# Side-chain swaps in a minibinder against nucleoside-triphosphatase DRN45_01370

The starting design was a 78-residue minibinder that set its first and third helices against a strand, a loop and a helix of the target, nucleoside-triphosphatase DRN45_01370. All structures were modeled, and every effect on binding is a prediction, not a measurement.

Target sequence: MNILLTGKPRIGKTTIIKKVVKDLKDVGGFYTEEIGDGYRKGFRIITLDGREGVLAHMGIKSRYRVGKYGVNIEDLENIAVKSVEESLDKDIIVIDEIGKMEIFSEKFRNTLEKALDTGKVLGTIMKKSNYFADKVKSRKDVEIIPVEESNRDMLIEEIKETLNQKNLKHRT

Starting design: MSPPSRRSKALFARIYAGLRRLDRRGQASARMLRALYRASIPLAEPKDHGFIRLLFRRALRRYGVRLSPRELDRFFAR

Structure prediction before any mutation:
């Protein structure tokens, strides 16, 4: 079962993922963070094994843009997508975020579908409608969970217990 | 401060209590778990449905109730 969190900005989606995977060993993939000194200049990529890249920045000229940010397709594919490709046999694959910037890459879209087929994805997905994101949300092997203040604290523990499968057989 | 939805929290607490009650009585079968799920979903806001399904997936595993993919689809179907 793949679990994809959605919700308002700053509701704590990335923090939940980090807390869930903090003490796990067999985890791969990536998450993203804002770049800026008091105001947002872009977004960086950080893999779970410590590689870093730039997802998007206001100083990047690219035909792939979201608002004022040009998307760095090279880092997206060679760092973020690569980290997911390397993690297809791991217990958990972190993908933060399945968003408008990432969806520009066909390599990302193809690798994401492979990752989802494993049933091991713990990630985030954009809230707004998007043709590819909606396809992902409609998959029967994907659970979309909007993060709310009412479920946020319970959600960390429920995901941890779901992922603690040491004694589970590979069955539905 | 804007507090979390009290209605959502109250429903989650009732689900947890119902699950504990079924477990204590040795009644945590697929049928009884599904009955609790079906009683709970109409009380939930649509935004809470994914979280409630997560709670019941965990309950099925925790209580050793193994369902095929088709049985699981029927469990969560209306």
């Amino acid at each position: 079962m793949n679990i994809l969190l959605t919700g308002k900005p700053r509701i704590g989606k990335t923090t939940i993922i980090k807390k869930v995977v903090k003490d796990l060993k067999d985890v791969g993939g990536f998450y993203t963070e804002e770049i800026g000194d008091g105001y947002r200049k872009g977004f960086r990529i950080i893999t779970l094994d410590g590689r870093e890249g730039v997802l998007a920045h206001m100083g990047i000229k690219s035909r792939y843009r979201v608002g004022k940010y040009g998307v760095n397709i090279e880092d997206l594919e060679n760092i973020a997508v690569k980290s997911v490709e390397e993690s297809l046999d791991k217990d958990i694959i972190v993908i933060d975020e399945i968003g408008k910037m990432e969806i520009f890459s066909e390599k990302f879209r193809n690798t994401l579908e492979k990752a989802l087929d494993t049933g091991k994805v713990l990630g985030t997905i954009m809230k707004k409608s998007n043709y590819f994101a909606d396809k992902v949300k409609s998959r029967k092997d994907v659970e979309i969970i909007p993060v709310e203040e009412s479920n946020r604290d319970m959600l960390i523990e429920e995901i941890k217990e779901t992922l603690n499968q040491k004694n589970l057989k590979h069955r539905t | 401060m804007s507090p979390p939805s009290r209605r959502s929290k109250a429903l989650f607490a009732r689900i947890y209590a119902g699950l504990r009650r079924l477990d204590r009585r040795g009644q945590a079968s697929a049928r009884m778990l599904r009955a609790l799920y079906r009683a709970s979903i109409p009380l939930a806001e649509p935004k809470d449905h994914g979280f409630i399904r997560l709670l019941f997936r965990r309950a099925l595993r925790r209580y050793g109730v193994r369902l095929s993919p088709r049985e699981l689809d029927r469990f969560f179907a209306r």

In binder helix 1, P4, K9 and F12 lay along target loop residues E149, S150 and N151, and Y16 hydrogen-bonded to target E158. In binder helix 3, F51, L54 and L55 gathered around E158, with F51 also covering target M154 and L155. Binder R53 and R57 formed salt bridges with target E143, as R58 did with E158.

Trial 1. With P4S introduced, the predicted verdict for binding was a large improvement. The proline in helix 1 had rested on target E149, whereas serine made no lasting contact. Elsewhere, binder R58 gained a salt bridge with target E161. That bridge may have helped, but the local contacts did not explain so large a gain. The variant became the parent sequence, the best design so far and the basis for further swaps.

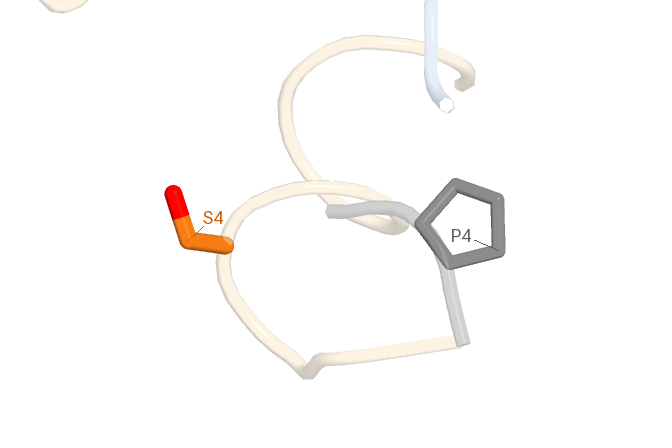
P4S, with the old binder laid onto the new pose, the old side chain gray and the new one orange; target residues, blue in close-ups, are too distant to be drawn here. Here and below, any dashes link polar atoms that lie close in one sampled model; the text follows the consensus of the predictions, so the two can differ.

Trial 2. The R66Q variant was predicted to bind about as well as the parent sequence. The loop arginine had sat near the like charge of target K169, and neutral glutamine made no stable contact. Relieving that repulsion apparently mattered little, and R66 was retained.

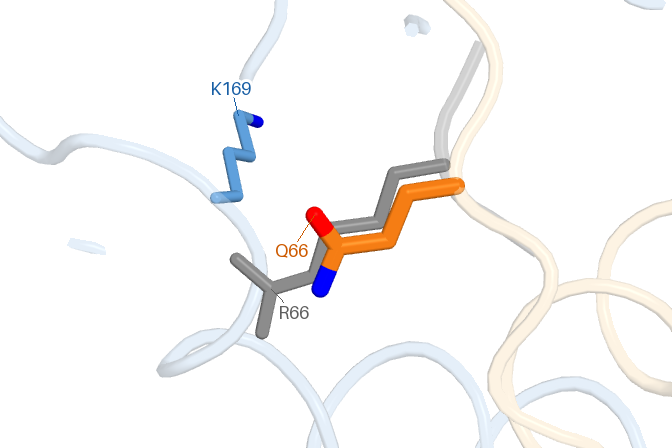
R66Q beside target K169.

Trial 3. With F12S made, binding was expected to be far poorer. The phenylalanine in helix 1 had covered target S150, N151 and M154, and the variant could not be placed reliably. Small, polar serine probably could not replace the ring's broad packing surface. The swap was dropped.

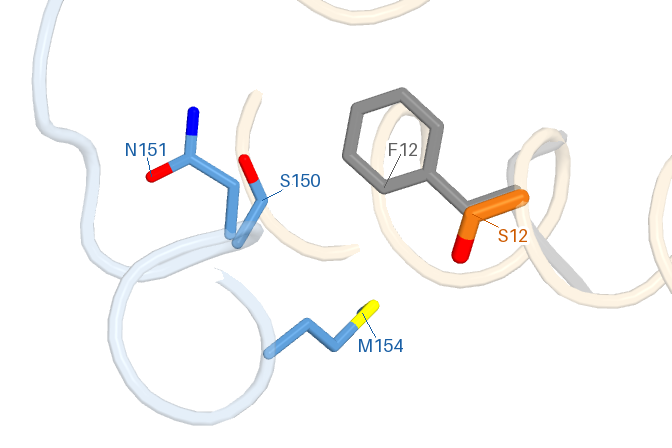
F12S laid onto the earlier design's pose, with target S150, N151 and M154.

Trial 4. For F12Y/K47R, the computed verdict was a roughly equivalent binder. Tyrosine kept an aromatic ring against target S150 and M154, though it lost N151. In helix 3, K47 had only grazed target P146 and E148, while arginine formed a salt bridge with E148. The two effects may have been small or may have cancelled, and neither swap was kept.

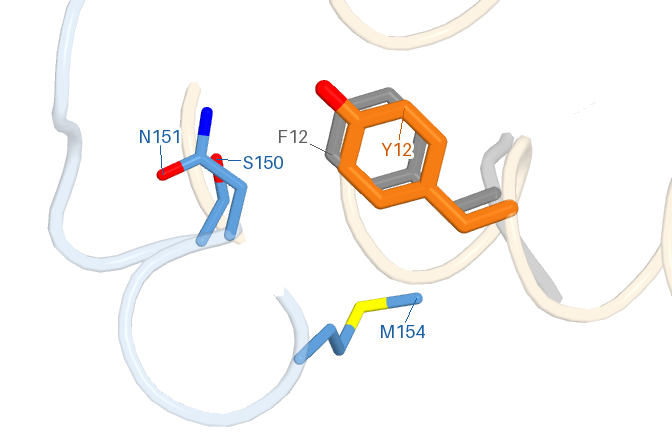
F12Y with target S150, N151 and M154.

Trial 5. Between G50A and the parent sequence, the predicted advantage went to the parent. Glycine in helix 3 had skimmed target strand residues E143, I144 and I145. Alanine pressed against I145, and the bridge from binder R58 to target E161 disappeared. The helix probably passed too close to the strand to fit even a methyl group comfortably, and glycine stayed.

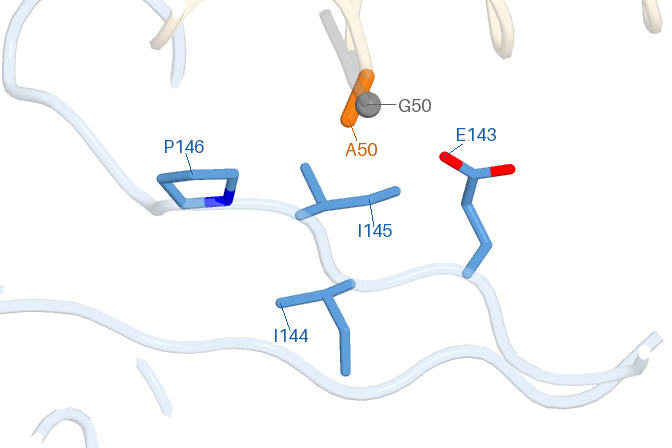
G50A facing target E143, I144, I145 and P146.

Trial 6. When G50L was introduced, the modeled result was a large impairment. In place of glycine's light touch on the target strand, no dependable bound arrangement emerged. Leucine fared worse than alanine had, consistent with crowding that grew with side-chain size. It was discarded.

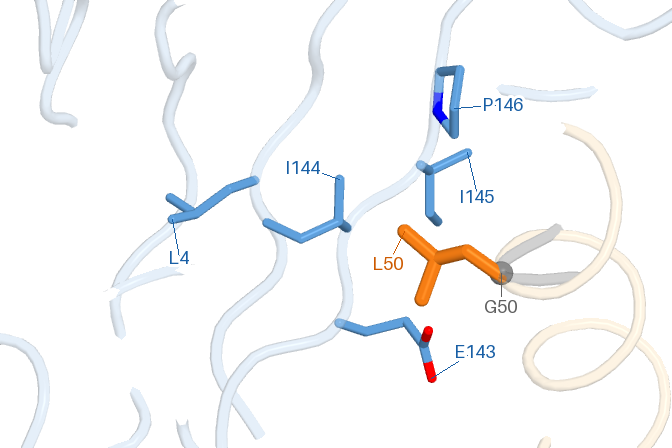
G50L laid onto the earlier design's pose, with target L4 and E143 through P146.

Trial 7. The K9L/R53F variant was predicted to bind far worse. Leucine in helix 1 lay against target S150 as lysine had. Phenylalanine in helix 3 still touched target E143 but could not reproduce arginine's salt bridge. Losing that charge pair was a plausible cause, although neither swap was tested alone. Both were dropped.

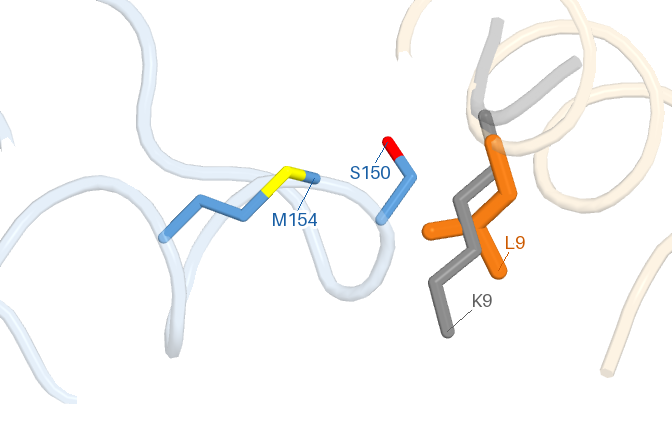
K9L with target S150 and M154.

Trial 8. With F12N/L54H made, binding was expected to be much poorer. Asparagine hydrogen-bonded to the backbone of target S150 and kept M154 but lost N151. Histidine in helix 3 retained leucine's contact with target I145 and added a hydrogen bond to E143. Binder L55 gained contact with M154, but Y16 and F51 stopped packing against E158, and R53 lost its bridge to E143. The new hydrogen bonds apparently did not repay those losses, and the parent sequence stood.

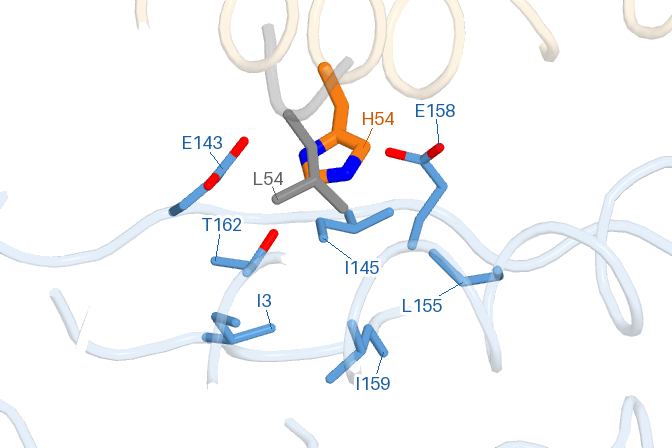
L54H among target residues including E143, I145, L155 and E158.

Trial 9. For F51S/R53A, the computed verdict was a severely impaired binder. The swaps removed from helix 3 both the ring that met target N151, M154, L155 and E158 and the charge that paired with E143. No trustworthy pose remained. Either loss could have been responsible, and the pair was set aside.

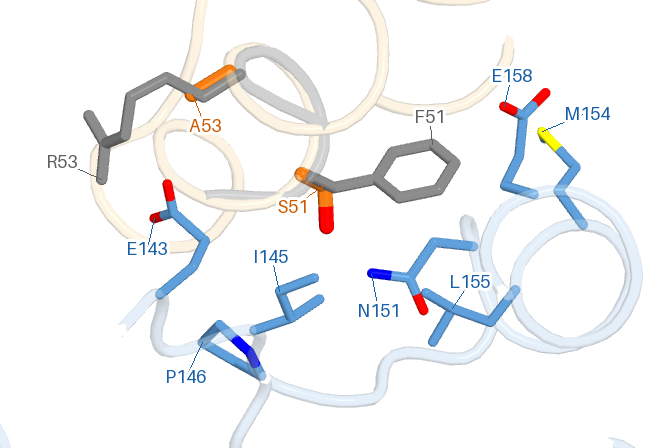
F51S/R53A laid onto the earlier design's pose, with target residues including E143, N151, M154, L155 and E158.

Trial 10. Between S5T/R61L and the parent sequence, the predicted advantage went to the variant. Serine in helix 1 had only brushed target E149 and S150, and threonine settled against both. Arginine in helix 3 had scarcely reached target T162 and Q165, and leucine packed against Q165. Either the extra methyl group or the compact nonpolar side chain may have tightened an edge of the interface. Both swaps joined P4S in the parent sequence.

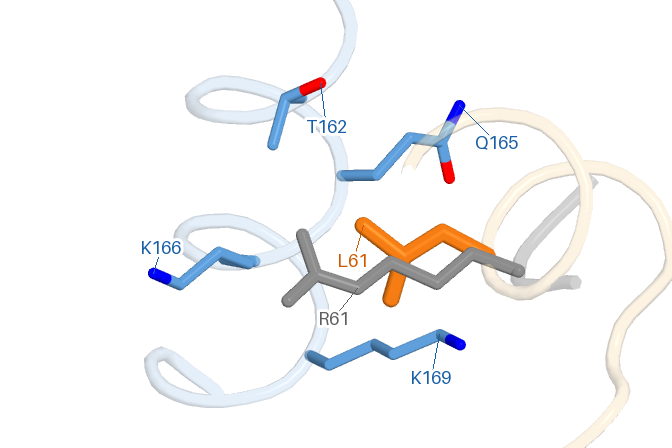
R61L with target T162, Q165, K166 and K169.

Trial 11. With G50H/F51N introduced, the predicted verdict was a large impairment. Histidine added bulk where glycine had skirted the target strand, and asparagine replaced the ring lying over target M154 and L155. The variant found no convincing placement. Crowding and lost nonpolar packing were both plausible causes, and neither swap was kept.

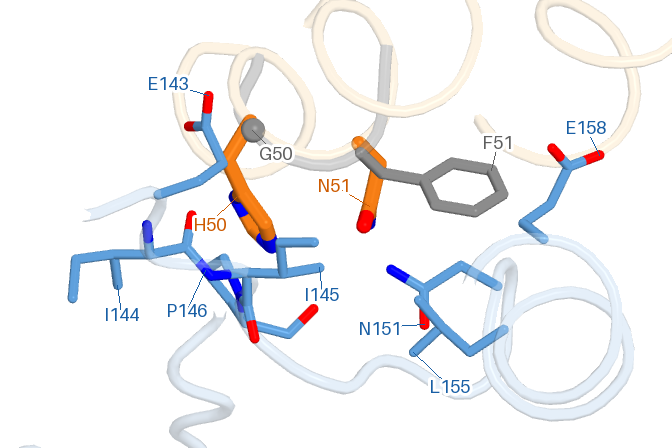
G50H/F51N laid onto the earlier design's pose, with target E143 through P146, N151, L155 and E158.

Trial 12. The F12L/D48K variant was modeled to bind far worse. Leucine removed the ring from target S150, N151 and M154, while lysine reversed the charge of a helix 3 residue that had lightly touched S150. The pose was too uncertain to assign new contacts, and the two effects could not be separated. The parent sequence was unchanged.

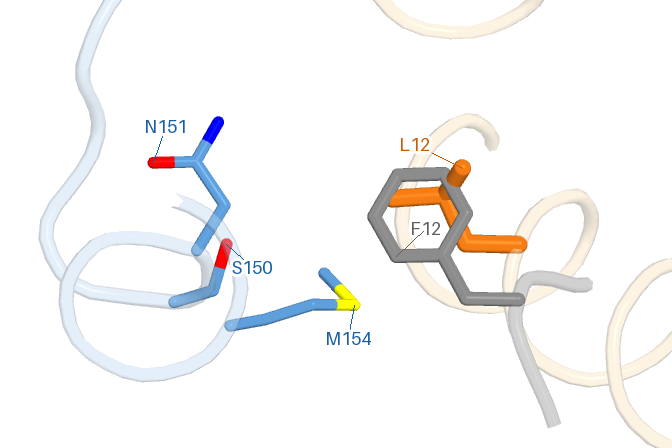
F12L with target S150, N151 and M154.

Trial 13. With Y16F/L54Y made, binding was expected to be far poorer. Phenylalanine in helix 1 stayed against target M154 and E158 but lost the hydrogen bond to E158. Where leucine had met target I145, E158 and T162, tyrosine touched E143, I145, L155 and E158 and hydrogen-bonded to T162 and the E158 backbone. Binder R58 gained hydrogen bonds to T162 and Q165, and binder R62 a bridge to E161. However, binder F51, R53 and R57 lost their packing against target E158, E143 and M1, respectively. The larger ring may have displaced helix 3, or the missing Y16 hydroxyl may have been costly. The pair was dropped despite its new contacts.

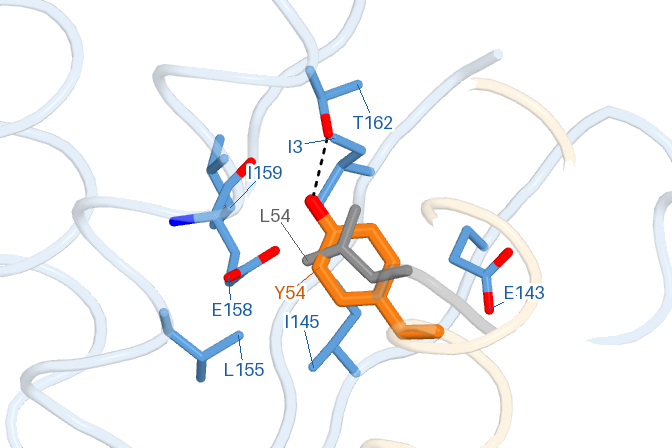
L54Y among target residues including E143, I145, L155, E158 and T162.

Trial 14. Between G50L/L55K and the parent sequence, the predicted advantage lay heavily with the parent. Leucine again replaced the glycine facing the target strand, lysine replaced a helix 3 leucine resting on target E158, and no reliable complex resulted. G50L alone had already done comparable damage, so the trial said little about L55K. Neither was kept.

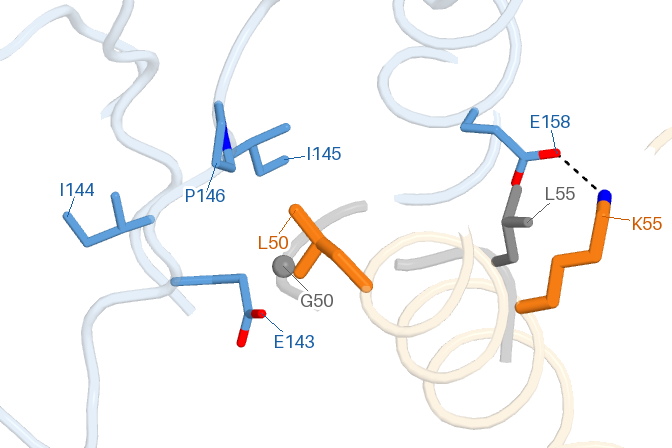
G50L/L55K with target E143 through P146 and E158.

Trial 15. For F12M/K47R, the computed verdict was a greatly impaired binder. Methionine held target M154 but lost S150 and N151, while arginine added a salt bridge to lysine's contact with target E148. K47R had been tolerated alongside F12Y, albeit in an earlier parent sequence, so the missing aromatic ring was the likelier cause. The variant was discarded.

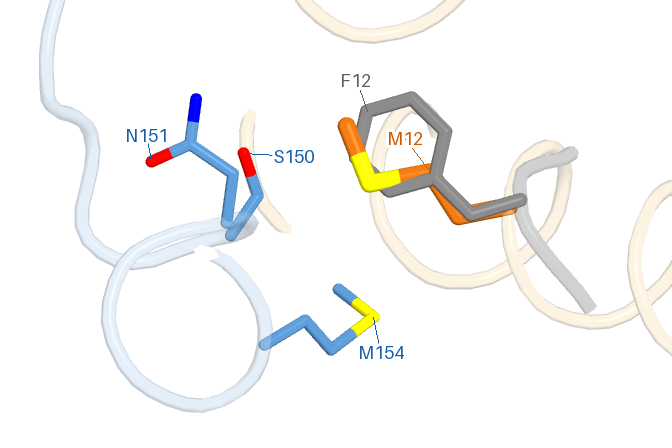
F12M with target S150, N151 and M154.

Trial 16. When M32G/L55I was introduced, the predicted verdict was an improvement. Position 32 in helix 2 made no lasting target contact as either residue. Isoleucine lay against target E158 as leucine had, and binder K47 lost its contact with target E148. These contacts did not explain the gain, and neither swap could be credited alone. Both were kept.

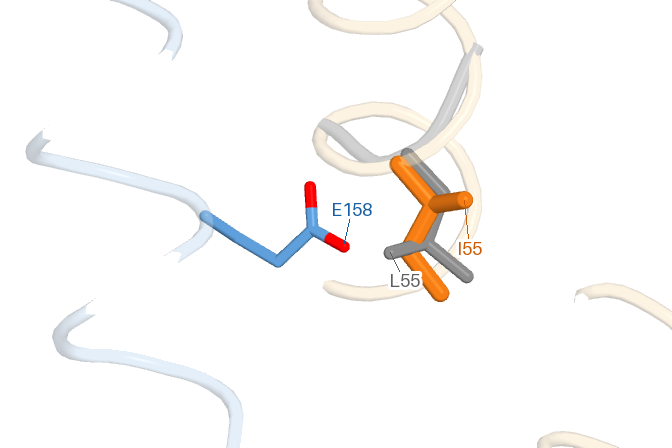
L55I beside target E158.

The best design overall carried P4S/S5T/M32G/L55I/R61L. Its interface was modeled with confidence, and it was predicted to bind far better than the starting design.

Final design: MSPSTRRSKALFARIYAGLRRLDRRGQASARGLRALYRASIPLAEPKDHGFIRLIFRRALLRYGVRLSPRELDRFFAR

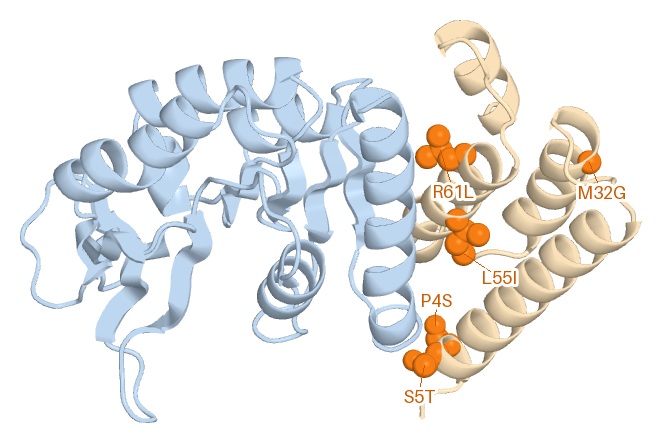
The whole final complex, with the target pale blue, the binder pale orange and the side chains that differ from the start as orange spheres.

For this target, the predictions favored an aromatic ring at binder position 12 over target S150, N151 and M154, and glycine at position 50, where helix 3 passed the target strand. The best design also retained F51 and L54 as nonpolar packing, Y16 as a hydrogen-bond partner for target E158, and R53 as a charge partner for target E143, although these were changed only in paired swaps. R57 and R58 supplied further salt bridges and were never varied.

Around that core, the predictions favored serine over proline at binder position 4, T5 together with L61, and G32 together with I55. They disfavored added bulk at position 50, nonaromatic residues at 12, and combinations that made 51 or 54 polar or removed the charge at 53, even where new hydrogen bonds formed.